User: The target is an SCP2 domain-containing protein from Pseudomonadota: MTKQELVAKMQENQAWLPGKTVKLDFGGDEGAVLLDGKNNQVSESGDGAADTTIKVSWADWEAMANGQLDGMTAFMTGKLKVEGDMSNAMQLQGVLAKLR

The starting design is a 94-residue minibinder: SNIVDYGKQYLRMIVNGAESPAEAVRLLRRLKRITNALMKKIDPSVEVDEGDNDGEDEDADDGGDSEVARLKRLKRRVKRERRIFKAKAALENQ

Modelled complex:
């Protein structure tokens, strides 16, 4: 799955938290995805602050999407890092489960 | 060092933010299992309690600062919280 395919799938499934902004920051050349619950859109913007930033490599993201890496395990081992409001990360987990 | 701190942070998030006592029970079971797996990864000879028990576990630790000892202390807190939330969930079903 490409980043563009991910963005399209997230937009189609409204993969955001109403009224909140969450950035998925894959780092390096992969850039970021913004889950904008204030404007009801998903974009490939790396610009601006978000209420919550989730930092995870693209490889680890793919492993989680494929069921090869548990999200709680990723957090405990430092592969997934959360900055800002931690409660948004927990709420987003349920939203992202719909993308499987 | 950072694994235990992340685990404590996750425990706090569950205790303060789970949507229901039943959800807390499920999340704490996952946290216990992950803690066991991490201890075995660090020291494959460590004995861990497997399965879905929150009973009196004698997860001995040496009182030291090893990562496994710290994870054992975290696991004891996880089990205690899970027993508390199980009791809360039972009361909601009355």
């Amino acid at each position: 799955m490409t980043k563009q395919e991910l963005v399209a799938k997230m937009q189609e499934n409204q993969a955001w938290l109403p009224g909140k902004t969450v950035k998925l920051d894959f780092g390096g050349d992969e850039g970021a995805v913004l889950l904008d619950g204030k404007n009801n859109q998903v974009s490939e913007s790396g610009d601006g602050a978000a209420d919550t930033t989730i930092k995870v490599s693209w490889a680890d993201w793919e492993a989680m999407a494929n069921g090869q890496l548990d999200g709680m395990t990723a957090f405990m081992t430092g592969k997934l890092k959360v900055e800002g409001d931690m409660s948004n990360a927990m709420q987003l987990q349920g939203v992202l489960a719909k993308l499987r | 060092s950072n694994i235990v701190d992340y685990g404590k942070q996750y425990l706090r998030m569950i205790v303060n933010g789970a949507e229901s006592p039943a959800e807390a029970v499920r999340l704490l079971r996952r946290l216990k299992r992950i803690t066991n797996a991490l201890m075995k990864k660090i020291d494959p000879s460590v004995e861990v309690d497997e399965g879905d028990n929150d009973g009196e576990d004698e997860d001995a630790d040496d009182g030291g600062d090893s990562e496994v000892a710290r994870l054992k202390r975290l696991k004891r807190r996880v089990k205690r919280e899970r027993r508390i939330f199980k009791a809360k969930a039972a009361l909601e079903n009355q």

Where do they meet?

Expert: All structures and binding effects described here are computed, not measured. The site is a mostly helical, methionine-rich patch. From the binder's first helix, Y6, Q9, Y10 and M13 cover target M72, F75, M76, G78, M86 and M90. From its second helix, R30, L31, I34 and L38 lie against target M72, T73 and M76, and R30 also pairs with D70 in a target loop.

User: What does M to I at position 13 do?

Expert: Computed binding goes down. Binder M13 rests against target M86 and M90, whereas the mutant cannot be placed reliably, so its contacts are unknown. Isoleucine branches next to the backbone and may lack methionine's flexible reach. The starting design remains the parent sequence.

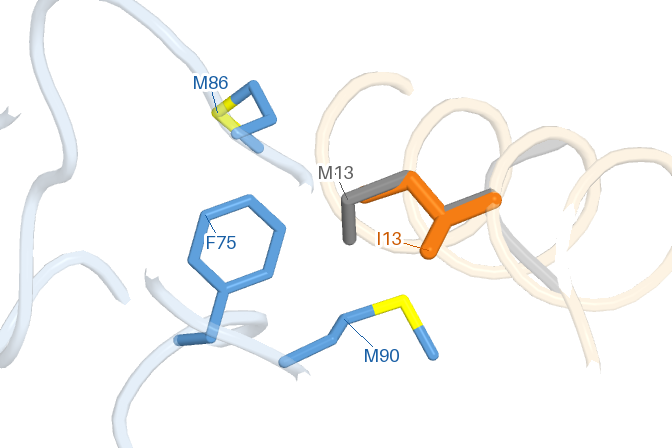
M to I at position 13, overlaid on the parent's pose near target F75, M86 and M90, with the old side chain gray, the new one orange and target residues blue. Only one of the repeated predictions is pictured each time, with dashes for its possible hydrogen bonds; the text counts only contacts that most of the models share.

User: And M to V at position 13?

Expert: This mutant ranks far worse, again without a dependable pose. Valine is similarly branched and shorter still, which supports the idea that reaching the target's methionines takes length. M13 stays.

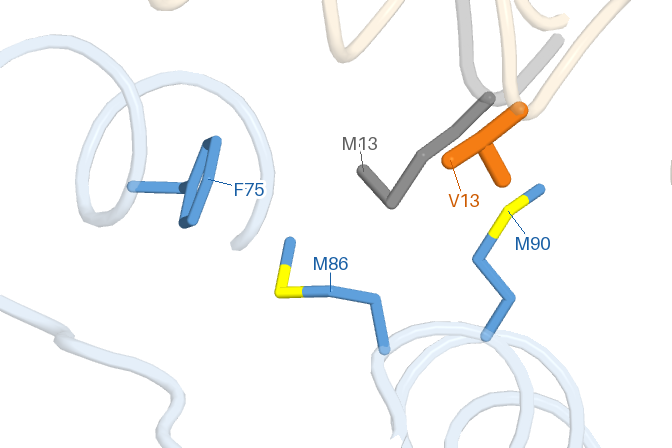
M to V at position 13, overlaid on the parent's pose near target F75, M86 and M90.

User: How does R to H at position 30 fare?

Expert: It is predicted to be advantageous and enters the parent sequence. Arginine's salt bridge to target D70 becomes a hydrogen bond from histidine, and packing against target M72 persists. A compact ring may serve both neighbors with less flexibility to give up.

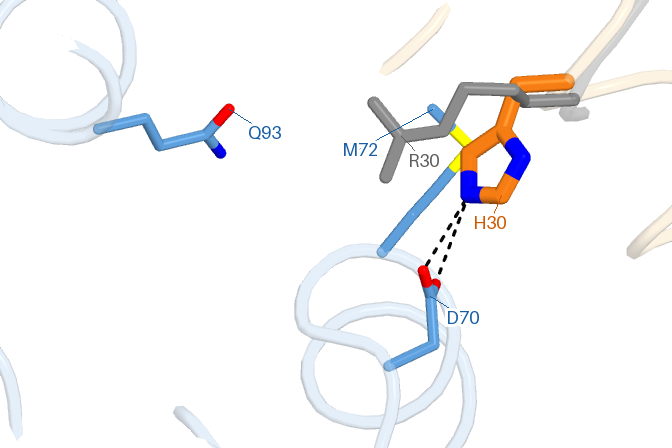
R to H at position 30, with target D70, M72 and Q93.

User: What about I to V at position 34?

Expert: Computed binding goes up, and the replacement is carried forward. Isoleucine touches target M72, T73 and M76, while valine keeps only M72 and T73. Elsewhere, binder I3 now meets target M76, and binder M13 loses target M90. The smaller side chain may let the helices settle differently on the patch.

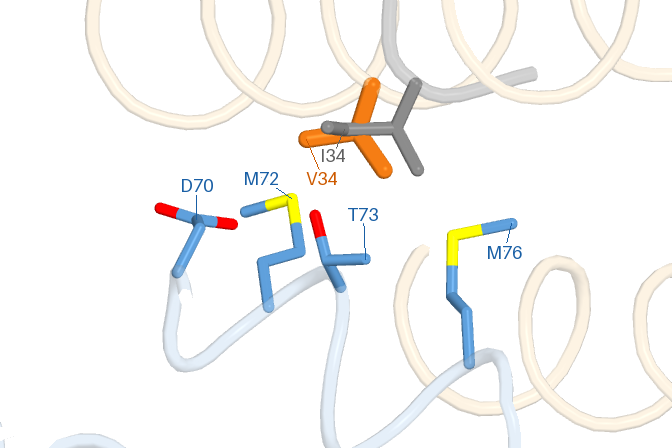
I to V at position 34, with target D70, M72, T73 and M76.

User: Next door, T to I at position 35?

Expert: It is predicted to be tolerated, with no clear change. Threonine on the second helix only grazes target M76, and isoleucine packs against it. The added contact brings no evident benefit, so the parent sequence keeps T35.

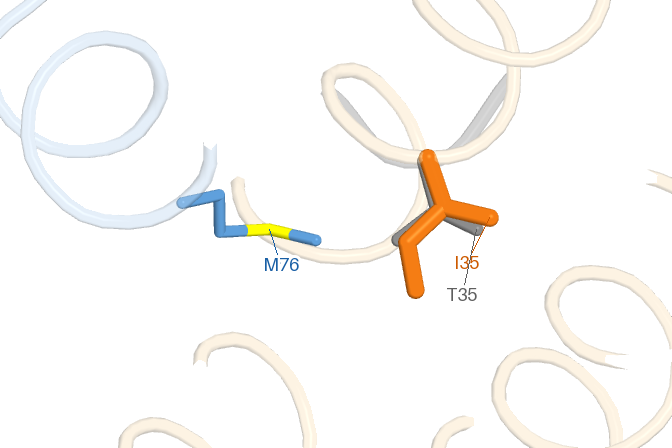
T to I at position 35, with target M76.

User: What happens with H to N at position 30?

Expert: The mutant ranks worse. Asparagine still touches target M72 but loses histidine's hydrogen bond to target D70, perhaps because it is too short. H30 is retained.

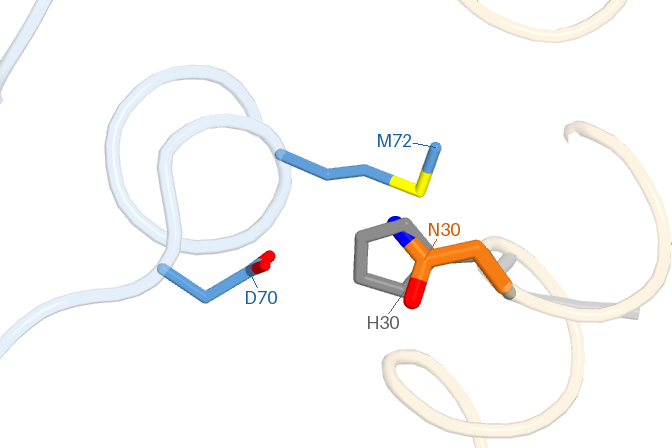
H to N at position 30, with target D70 and M72.

User: And Y to N at position 6?

Expert: This replacement is predicted to stabilize the complex. Tyrosine lies against target F75, M76 and G78. Asparagine gives up G78 but still packs against F75 and M76, and it hydrogen-bonds to the backbone of both. Its small amide plausibly suits backbone groups left exposed near the end of the target helix. N6 joins H30 and V34 in the parent sequence.

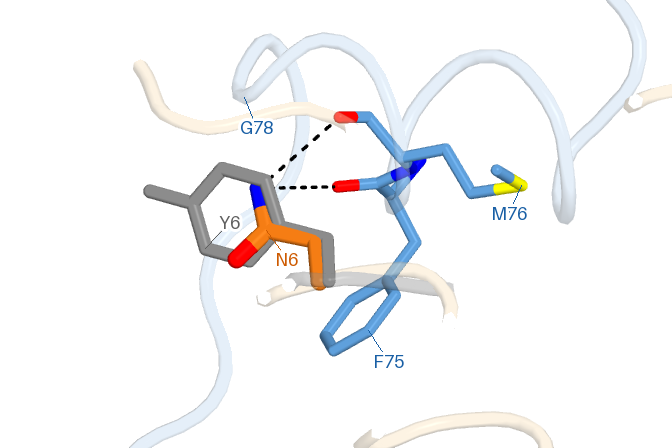
Y to N at position 6, with target F75, M76 and G78.

User: From there, N to I at position 6?

Expert: Computed binding goes down sharply. Isoleucine keeps contact with target F75 and M76, but its side chain cannot hydrogen-bond to their backbone. Binder Q9 also loses touch with target F75. Nonpolar packing alone seems a poor substitute, and N6 stays.

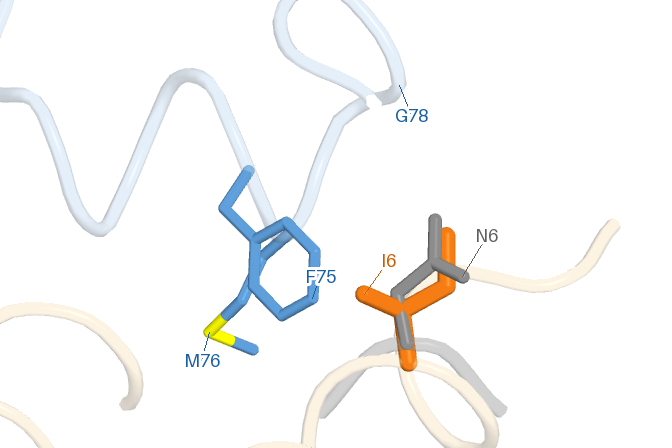
N to I at position 6, with target F75, M76 and G78.

User: How about Q to L at position 9?

Expert: It ranks about the same. Either side chain reaches from the first helix to target F75 and M86, suggesting that glutamine's amide is dispensable here. The parent sequence keeps Q9.

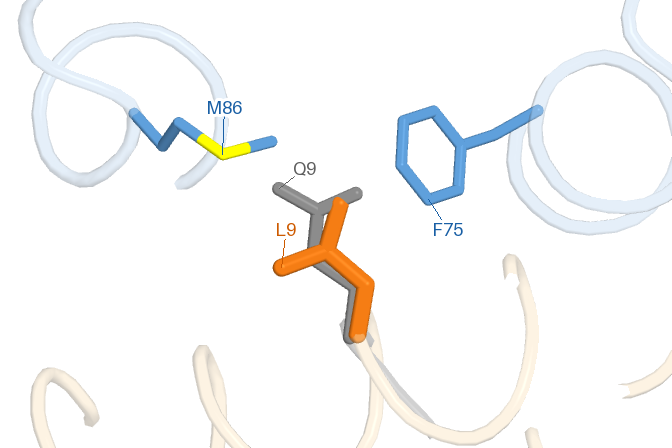
Q to L at position 9, with target F75 and M86.

User: What does A to Y at position 18 do?

Expert: Computed binding is essentially unchanged. This binder loop position only skims target M90, even with the much larger ring, so the replacement is not kept.

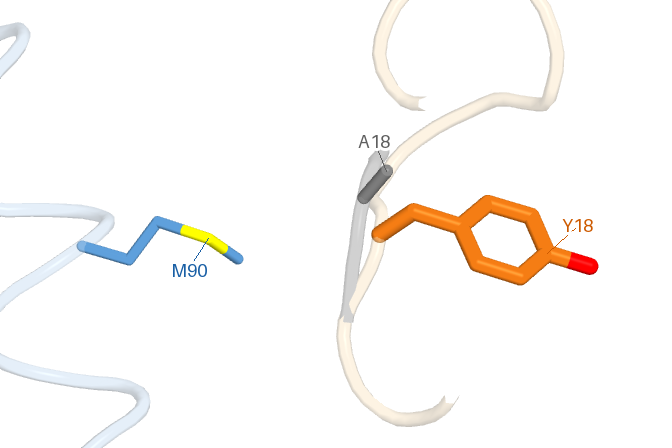
A to Y at position 18, with target M90.

User: And L to S at position 71?

Expert: It is predicted to be severely damaging. L71, on the binder's third helix, makes only glancing contact with target M76, and the mutant has no reliable pose. So faint a contact does not explain the result. A small polar residue may instead weaken the binder's own fold. L71 stays.

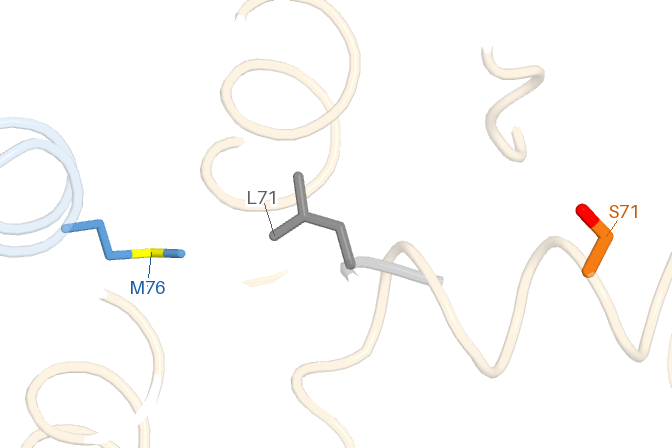
L to S at position 71, overlaid on the parent's pose near target M76.

User: What about L to I at position 31?

Expert: This mutant ranks worse and is set aside. Leucine on the second helix spans target M72 and M76, while isoleucine reaches only M72. The two side chains are the same size, so shape probably makes the difference.

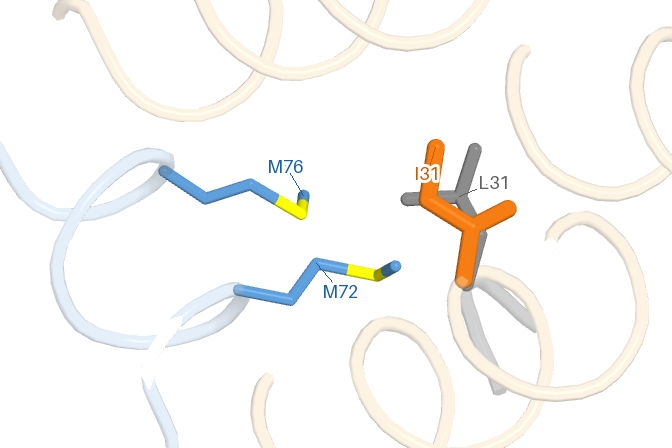
L to I at position 31, with target M72 and M76.

User: How does S to E at position 45 fare?

Expert: The ranking hardly moves. Neither residue makes lasting contact with the target from this binder loop, so the added charge presumably has no partner there. S45 remains.

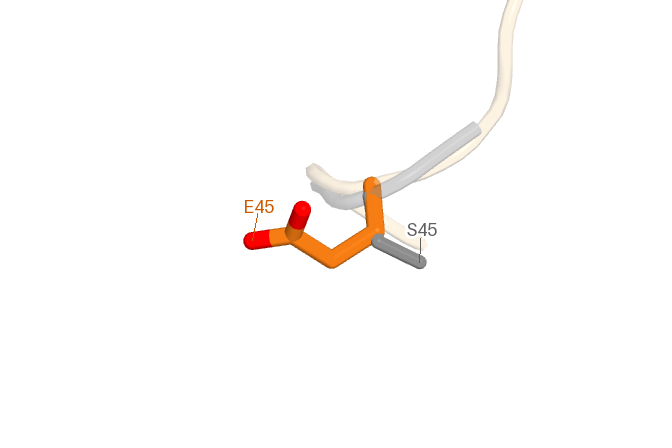
S to E at position 45, with no target residue near enough to draw.

User: And L to T at position 38?

Expert: The replacement is predicted to destabilize the complex. Leucine on the second helix leans on target M76, but the shorter, more polar threonine has no consistent target contact. Binder V34 picks up M76, apparently without making up the loss. L38 is kept.

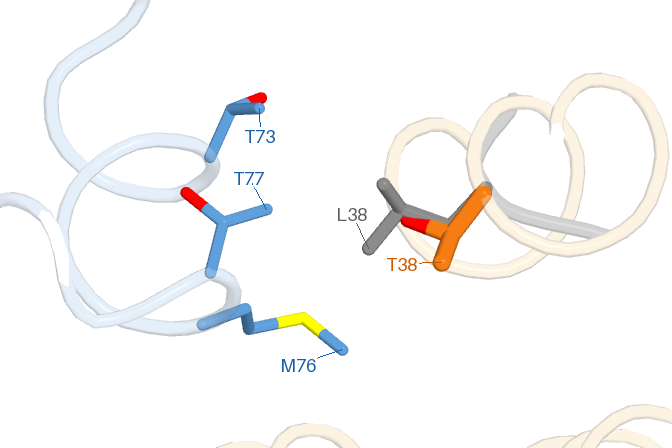
L to T at position 38, with target T73, M76 and T77.

User: What happens with N to T at position 6?

Expert: It ranks far worse. Threonine keeps the packing and backbone hydrogen bond at target M76 but loses both at target F75. Polarity alone seems insufficient without asparagine's reach and geometry, and N6 stays.

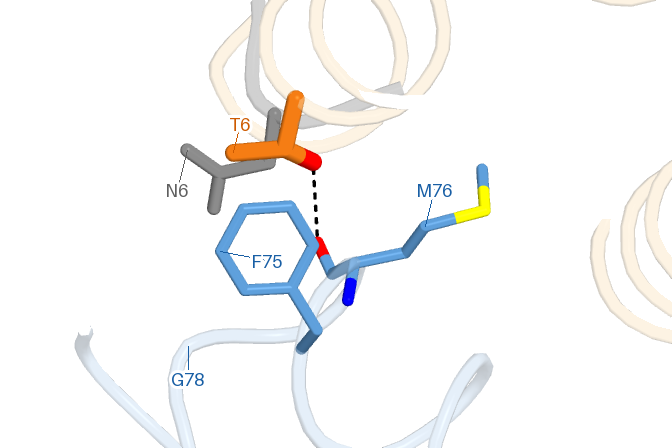
N to T at position 6, with target F75, M76 and G78.

User: How about L to Y at position 31?

Expert: Computed binding goes down, so L31 remains. Tyrosine touches target M72 and M76 just as leucine does, leaving the drop unexplained by contacts. As with isoleucine, its shape may fit the methionines less well.

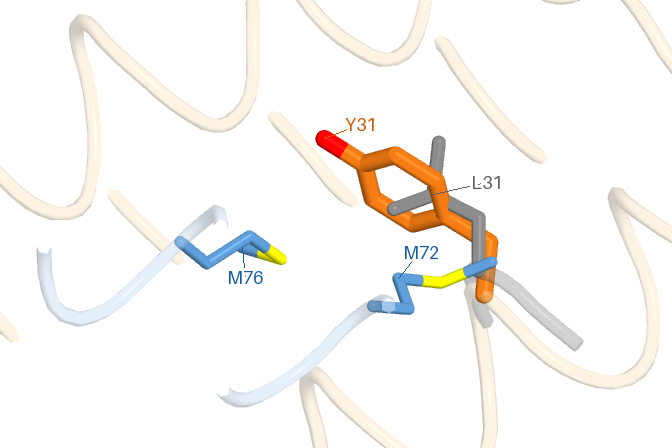
L to Y at position 31, with target M72 and M76.

User: Which design ranks best overall?

Expert: The one combining Y to N at position 6, R to H at position 30 and I to V at position 34. It ranks far better than the start, and its interface is predicted with confidence.

Its sequence is: SNIVDNGKQYLRMIVNGAESPAEAVRLLRHLKRVTNALMKKIDPSVEVDEGDNDGEDEDADDGGDSEVARLKRLKRRVKRERRIFKAKAALENQ

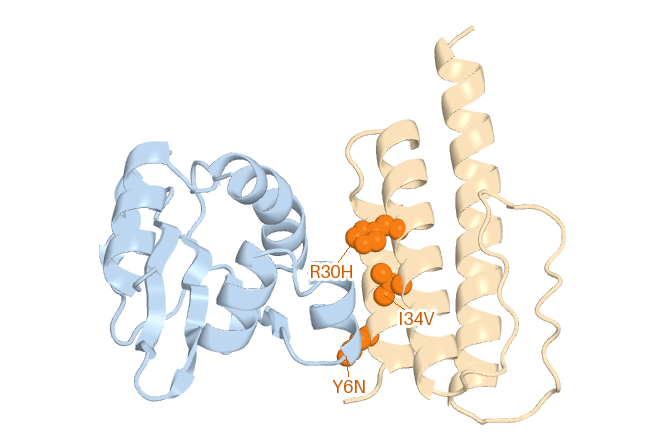
The whole final complex, with the target pale blue, the binder pale orange and side chains that differ from the start as orange spheres.

User: What does this target want from a binder?

Expert: The predictions favor well-fitted nonpolar packing on the target's methionines, flanked by precise hydrogen bonds. Those bonds come from a small amide at binder position 6, facing the backbone of target F75 and M76, and histidine at position 30, facing target D70. For packing, they favor long, flexible methionine at 13, leucine at 31 and 38, and compact valine at 34.

In the final model, binder I3 also touches target M76, and binder Y10 covers target M72 and F75 while hydrogen-bonding to target Q93, though neither binder position is varied. Positions 9, 18, 35 and 45 tolerate the replacements tried, without gain.

The predictions argue against side chains that branch next to the backbone at 6, 13, 31 and 38, tyrosine at 6 or 31, and a residue at 30 that misses target D70. They also favor keeping binder L71, which may support the fold behind the interface.